Target, a bacterial chemotaxis signal transduction protein: MTTPENLQSSAAETADGQSSASYGPAGQSADSSLQAMQSRTLTPAEKKRILKERARKLAQRAETQEKEEESLQIIEFMLAHERYGVDVEYVKEVYPLKDLTAIPCTPSFVLGIINVRGQVFSVVDIRDFFDLPKHEITASFRIIIVKNENMEFGILADSVIGEQKIPLNKIQVDMPSLKGIRSHYVKGVTSERLIIMDVEKLLSDESIIVHEEVGSS

Starting design, a 66-residue minibinder: MTYLEQLAEKVYNDPSLQGRYKRTMYIAQYVMEQALANGIEDPDEAFKVVIQAVKELFEFLDRKAQ

The two are predicted to dock like this:
Amino acid sequence: MTTPENLQSSAAETADGQSSASYGPAGQSADSSLQAMQSRTLTPAEKKRILKERARKLAQRAETQEKEEESLQIIEFMLAHERYGVDVEYVKEVYPLKDLTAIPCTPSFVLGIINVRGQVFSVVDIRDFFDLPKHEITASFRIIIVKNENMEFGILADSVIGEQKIPLNKIQVDMPSLKGIRSHYVKGVTSERLIIMDVEKLLSDESIIVHEEVGSS
Amino acid sequence: MTYLEQLAEKVYNDPSLQGRYKRTMYIAQYVMEQALANGIEDPDEAFKVVIQAVKELFEFLDRKAQ
């Protein structure tokens, strides 16, 4: 008495139906027919081996994509002598600090506005927003333009180091040593003191958006 | 009432634009786009128009607050 697994040889052969049946459209059916014509000299065993190898390649590519998704791509920058990272998905552009024009009657953390090829952005000094030490602005300063679906603005950075990939498991989300208002805008910190910002919270922050209150002028 | 003052009134009556800062940035971008569309080819020259419009906006708002 053989188990159903001995009949599995027939089930393994049902994979052949997968390859023929899946090419119904003229292009896909023609591609399957072209593969059959190209393999006229191939034995059934050789066809099976080729199909298995293609399936292995697809599975290998899927695993590679999953591993890449376990990492965070960031732009690393310096702010008040500390290392920060922002998720590149929020980064539109890194722009040199030039032609920044102060505007009146904004919160102290708003430095002004810039023109980037016909688009106007405000520039936020998060050193003021986080009550961090402020050093003299130099030529190395950059503006990191961040955006989501509803908001965009520039973040002033002391310098931009570059793009980096950070494994998610190296980001510590419990940060008892990080105190004050800054902790609300941080996703976590690595053991190497790289502070991962929660840029979505900045982009959604009512203090930055500034709601006009009755009688508050 | 000037063109900017009329625009500011329309924007301040728009319930989707909440807050002085957000309204100001909307007006700044709108003025930039109009300047470029109406014959100012150089974005840096159009930006000078934007800066002037923002100054006039704050003067208008200061008069209104009195």

The binder's second and third helices lie across target strands bearing I113, N115, V120 and S122. Around these are loops containing T101 to P107, R117 and G118, and a stretch near the target's C-terminus that includes I209 and E212. All structures and binding effects described here are computed predictions, not measurements.

## R20K+F47K

Binder R20, in helix 2, rests against target E212, while F47, in helix 3, covers target I113, I114, N115 and V120. Is R20K+F47K predicted to improve on the starting design?

No, it is a large regression, and the mutant cannot be placed reliably on the target. The likelier cause is F47K, which puts a charge on a mostly hydrophobic patch, though the mutations are not tested separately.

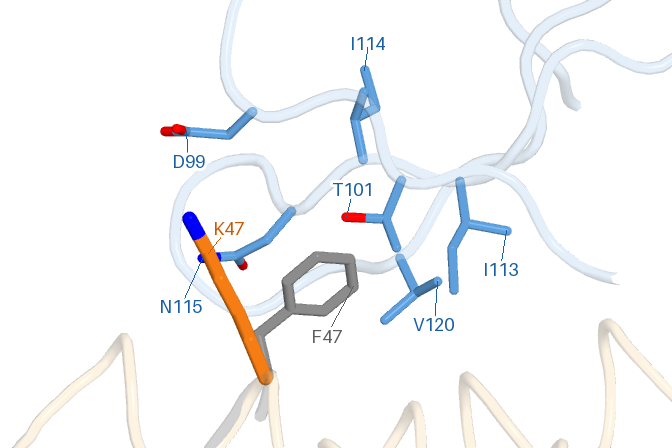
F47K, laid onto the earlier pose, near target I113, I114, N115 and V120, with the old side chain gray, the new one orange and target residues blue. Throughout, dashed lines are the polar contacts of just the one model drawn; the text goes by what most predictions agree on, which may be fewer bonds.

## R20M

Does R20M alone, replacing the arginine beside target E212, give tighter predicted binding than the starting design?

No, it is about as tight, and the mutation is not kept. M20 only grazes target C105, E212 and E213. A positive charge here seems dispensable.

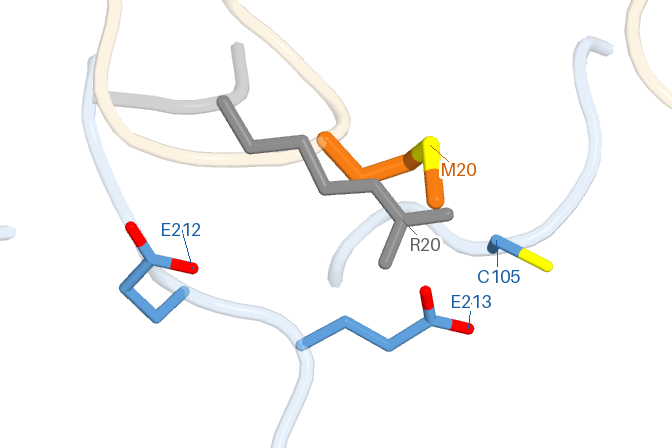
R20M with target C105, E212 and E213.

## P43S

Binder P43, early in helix 3, lightly brushes target N115 and G118. Is P43S predicted to be a poorer binder than the starting design?

No, it is a better one and becomes the current lead. S43 hydrogen-bonds to target N115 through both backbone and side chain, and lies against R117. Proline has neither a backbone NH nor a hydroxyl, so these new bonds probably explain the gain.

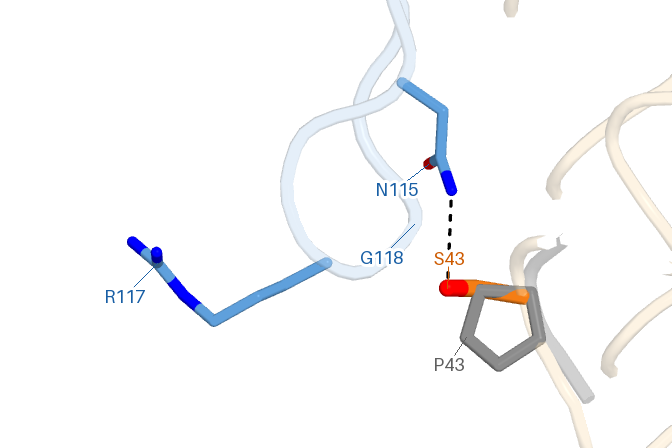
P43S with target N115, R117 and G118.

## G19Q+S43T

Binder G19, in a loop, skims target V210, H211 and E212, while S43 bonds to N115. Where does G19Q+S43T stand against the current lead in predicted binding?

It falls behind. T43 keeps the bonds to N115 and adds contact with G118, while Q19 grazes target E206 and V210. The contacts do not explain the drop; losing a flexible glycine or adding a branched side chain could contribute.

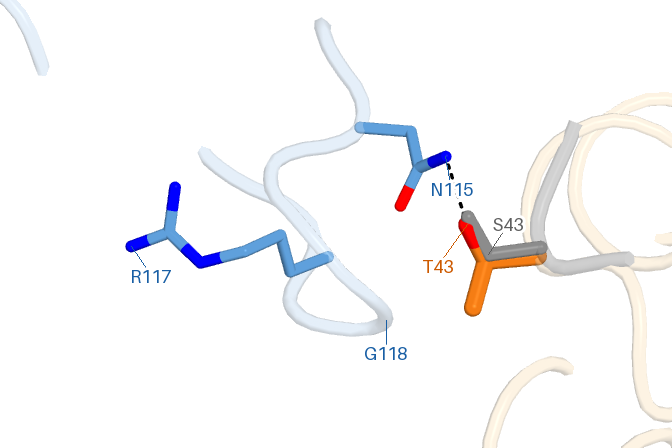
S43T with target N115, R117 and G118.

## K22R+V54L

Binder K22, in helix 2, leans on target I209, and V54, in helix 3, just reaches I103. Does K22R+V54L improve predicted binding?

Yes, and both mutations join the current lead. R22 lightly touches target I209 and V210, and L54 does the same with I103 and I113, too little to explain the gain. Leucine's longer reach and greater preference for helices may help, but neither mutation can take the credit alone.

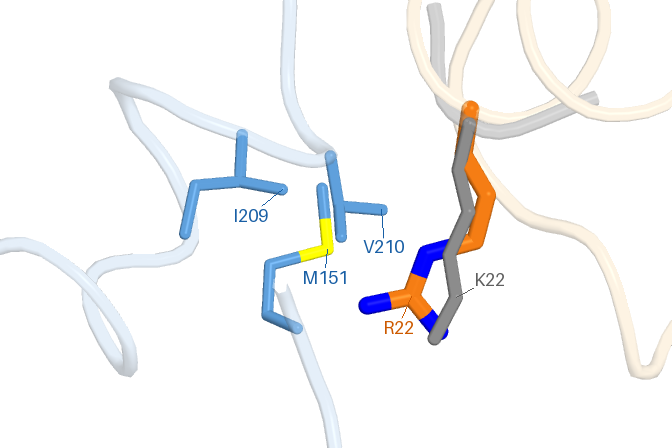
K22R with target M151, I209 and V210.

## M25L+M32R

In binder helix 2, M25 sits on target I113, V120, F121 and S122, and M32 on N115, G118 and V120. Is M25L+M32R expected to bind more tightly than the current lead?

No, far less tightly, with no dependable binding arrangement. Leucine is shorter and more branched than methionine, and arginine brings a charge to a largely uncharged surface. Either could spoil the fit.

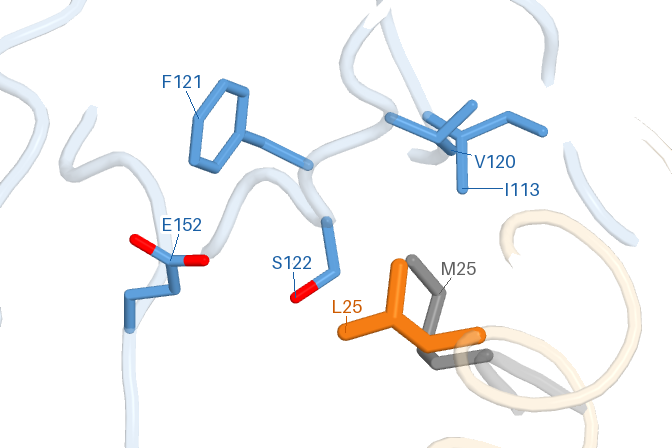
M25L with target I113, V120, F121 and S122.

## D44T+F47V

Binder D44 hydrogen-bonds to target N115 but sits near the like-charged D99, and F47 covers the patch around I113 and V120. Is D44T+F47V a poorer binder than the current lead in the predictions?

Yes, much poorer. T44 makes no lasting contact, V47 reaches only target T101, and binder S43 loses its backbone bond to N115. Any relief from charge repulsion appears to be outweighed by the lost bonds and the uncovered patch.

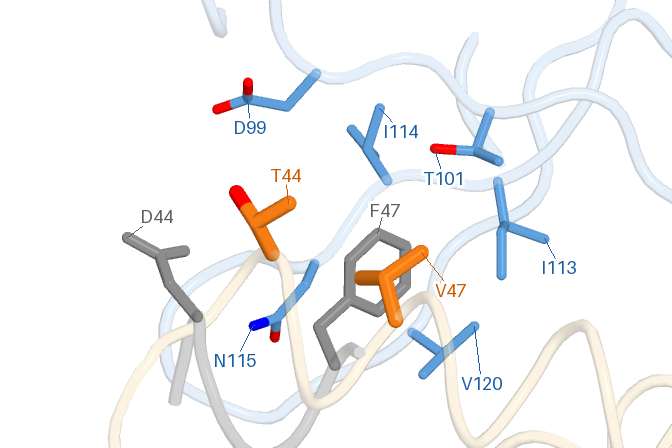
D44T+F47V with target D99, T101, I113, N115 and V120.

## Y21A+M25L

Binder Y21, in helix 2, contacts target V110, M151 and I209 and hydrogen-bonds to S122, while M25 spans I113 and V120 to S122. How does Y21A+M25L compare with the current lead in modelled binding?

It trails. A21 merely brushes target T106, and L25 retains only V120, so lost packing and the missing hydrogen bond are the likely cost. This mutant still docks with M25L, which suggests that M32R contributed to the earlier collapse.

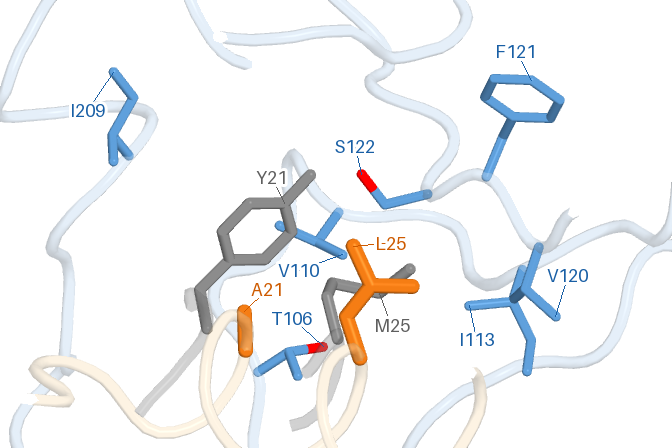
Y21A+M25L with target V110, I113, V120, S122 and I209.

## R20E+T24K

In the current lead, binder R20 lies against target C105 and E212, bonding to the latter through its backbone, and T24, also in helix 2, grazes I103. Is R20E+T24K a predicted improvement?

No, it is a regression. K24 hydrogen-bonds to the backbone of target C105, but E20 keeps only a faint contact with H211. Since neutral methionine is tolerated at position 20, repulsion from target E212 and E213 is a plausible cause, though K24 may share the blame.

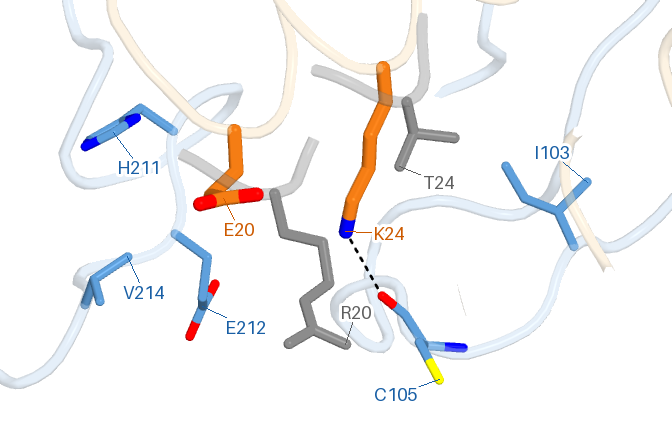
R20E+T24K with target I103, C105, H211 and E212.

## S43K+V50H

Binder S43 bonds to target N115, and V50, further along helix 3, just touches I113. Does S43K+V50H bind more tightly than the current lead in the model?

No, far less tightly, and its position on the target becomes uncertain. Lysine would bring a positive charge near target R117, and histidine a larger, polar ring beside I113. Either may be responsible.

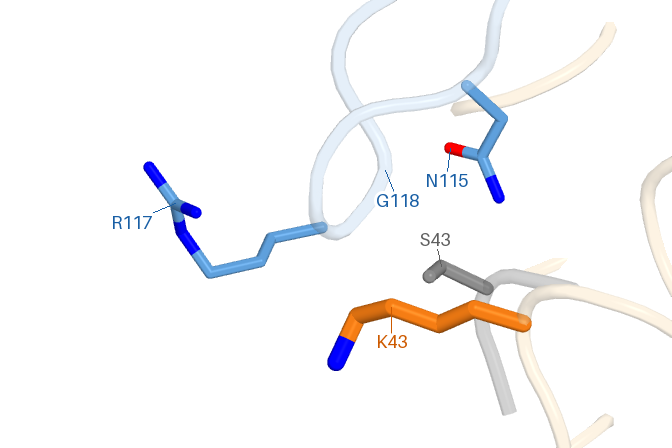
S43K with target N115, R117 and G118.

## M32E+V50A

Binder M32 rests on target N115, G118 and V120, while V50 sits at the edge of I113. Is M32E+V50A expected to be a poorer binder than the current lead?

Yes, it is poorer. E32 holds on to G118 alone, and A50 has no steady partner. Both mutations remove hydrophobic contact, which probably accounts for the decline.

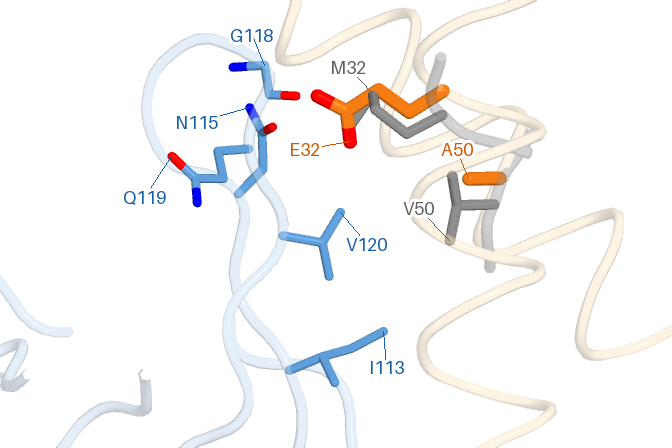
M32E+V50A with target I113, N115, G118 and V120.

## Q29R+I51V

Binder Q29, in helix 2, hydrogen-bonds to the target backbone at G118 and V120, and I51, in helix 3, meets T101 and I113. Where do the predictions put Q29R+I51V?

It is about level with the current lead and is not kept. R29 preserves the bond to V120, and V51 stays on T101. The lost contacts with G118 and I113 seem to matter little, or are offset by binder F47 now reaching T101.

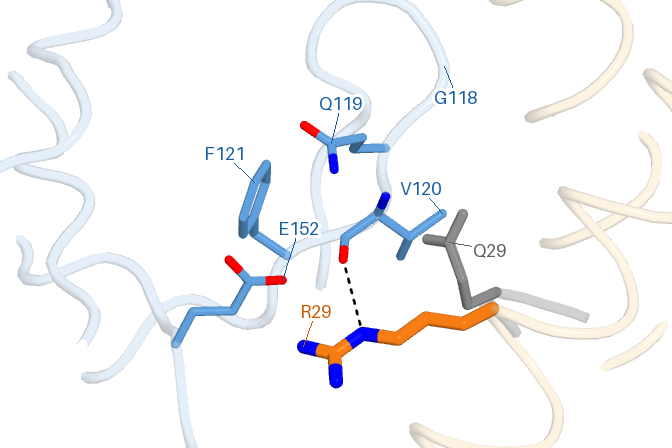
Q29R with target G118, V120 and F121.

## R22E+S43G

Binder R22 lightly touches target I209 and V210, and S43 bonds to N115 through backbone and side chain. Does R22E+S43G improve computed binding?

No, it is a large regression. E22 makes the same light contacts, while G43 keeps only the backbone bond. Glycine may loosen helix 3 as well as giving up the hydroxyl, and glutamate may be repelled by the target's acidic C-terminal region.

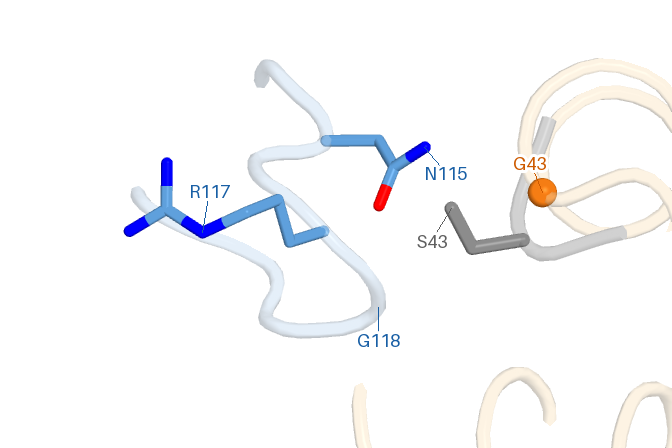
S43G with target N115, R117 and G118.

## Q18F+F47L

Binder loop residue Q18 grazes target V210, while F47 covers I113, I114, N115 and V120. Is Q18F+F47L predicted to bind more tightly than the current lead?

No, less tightly. F18 settles against target I209, but L47 no longer reaches V120, and the binder shifts on the target. Leucine probably fills this patch less well than an aromatic ring, although F18 could also drive the shift.

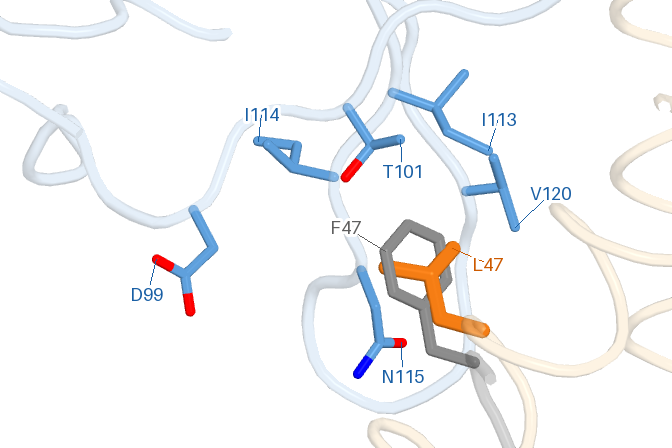
F47L with target I113, I114, N115 and V120.

## S43D+F58Q

Binder S43 bonds to target N115, and F58, late in helix 3, lies against P104 and C105. Is S43D+F58Q predicted to be a poorer binder than the current lead?

No, it is better, and both mutations are kept. D43 retains the backbone bond to N115, trades the side-chain bond for one to the backbone of G118, and lies against R117, whose charge may favor it. Q58 still meets P104 and C105. Elsewhere, binder T24 gains a bond to the backbone of target C105, and R20 a backbone bond to E213. How the two mutations share the gain is unresolved.

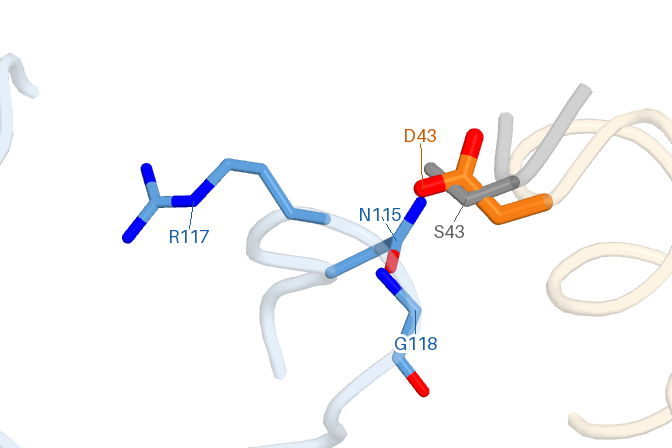
S43D with target N115, R117 and G118.

## What this target wants

The best design overall carries K22R+P43D+V54L+F58Q. It has a confidently modelled interface and is predicted to bind far better than the start.

Its sequence: MTYLEQLAEKVYNDPSLQGRYRRTMYIAQYVMEQALANGIEDDDEAFKVVIQALKELQEFLDRKAQ

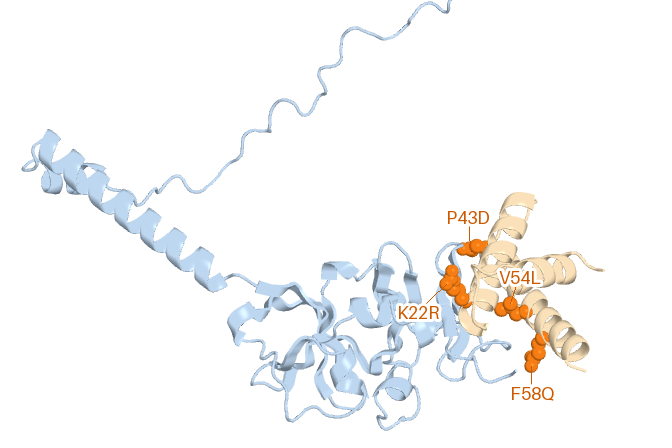
The final complex, with the target pale blue, the binder pale orange and side chains that differ from the start as orange spheres.

The predictions favor a hydrophobic center: binder F47 over target I113 and V120, with M25 and M32 alongside, and Y21 lying on V110 and M151 while bonding to S122. Every mutant that shrinks these residues or gives them a charge fares worse, though each carries two mutations. Valine at 50 and leucine at 54 appear to suit the neighboring surface.

Around that center, the predictions favor hydrogen bonds: serine or aspartate at binder position 43 and aspartate at 44 facing target N115, and a donor at 29 facing the backbone of V120. Positions 20, 51 and 58 allow some variation, accepting methionine, valine and glutamine respectively.

The predictions argue against proline at 43 and, less certainly because the mutations come in pairs, against lysine or glycine there and glutamate at 20 or 22.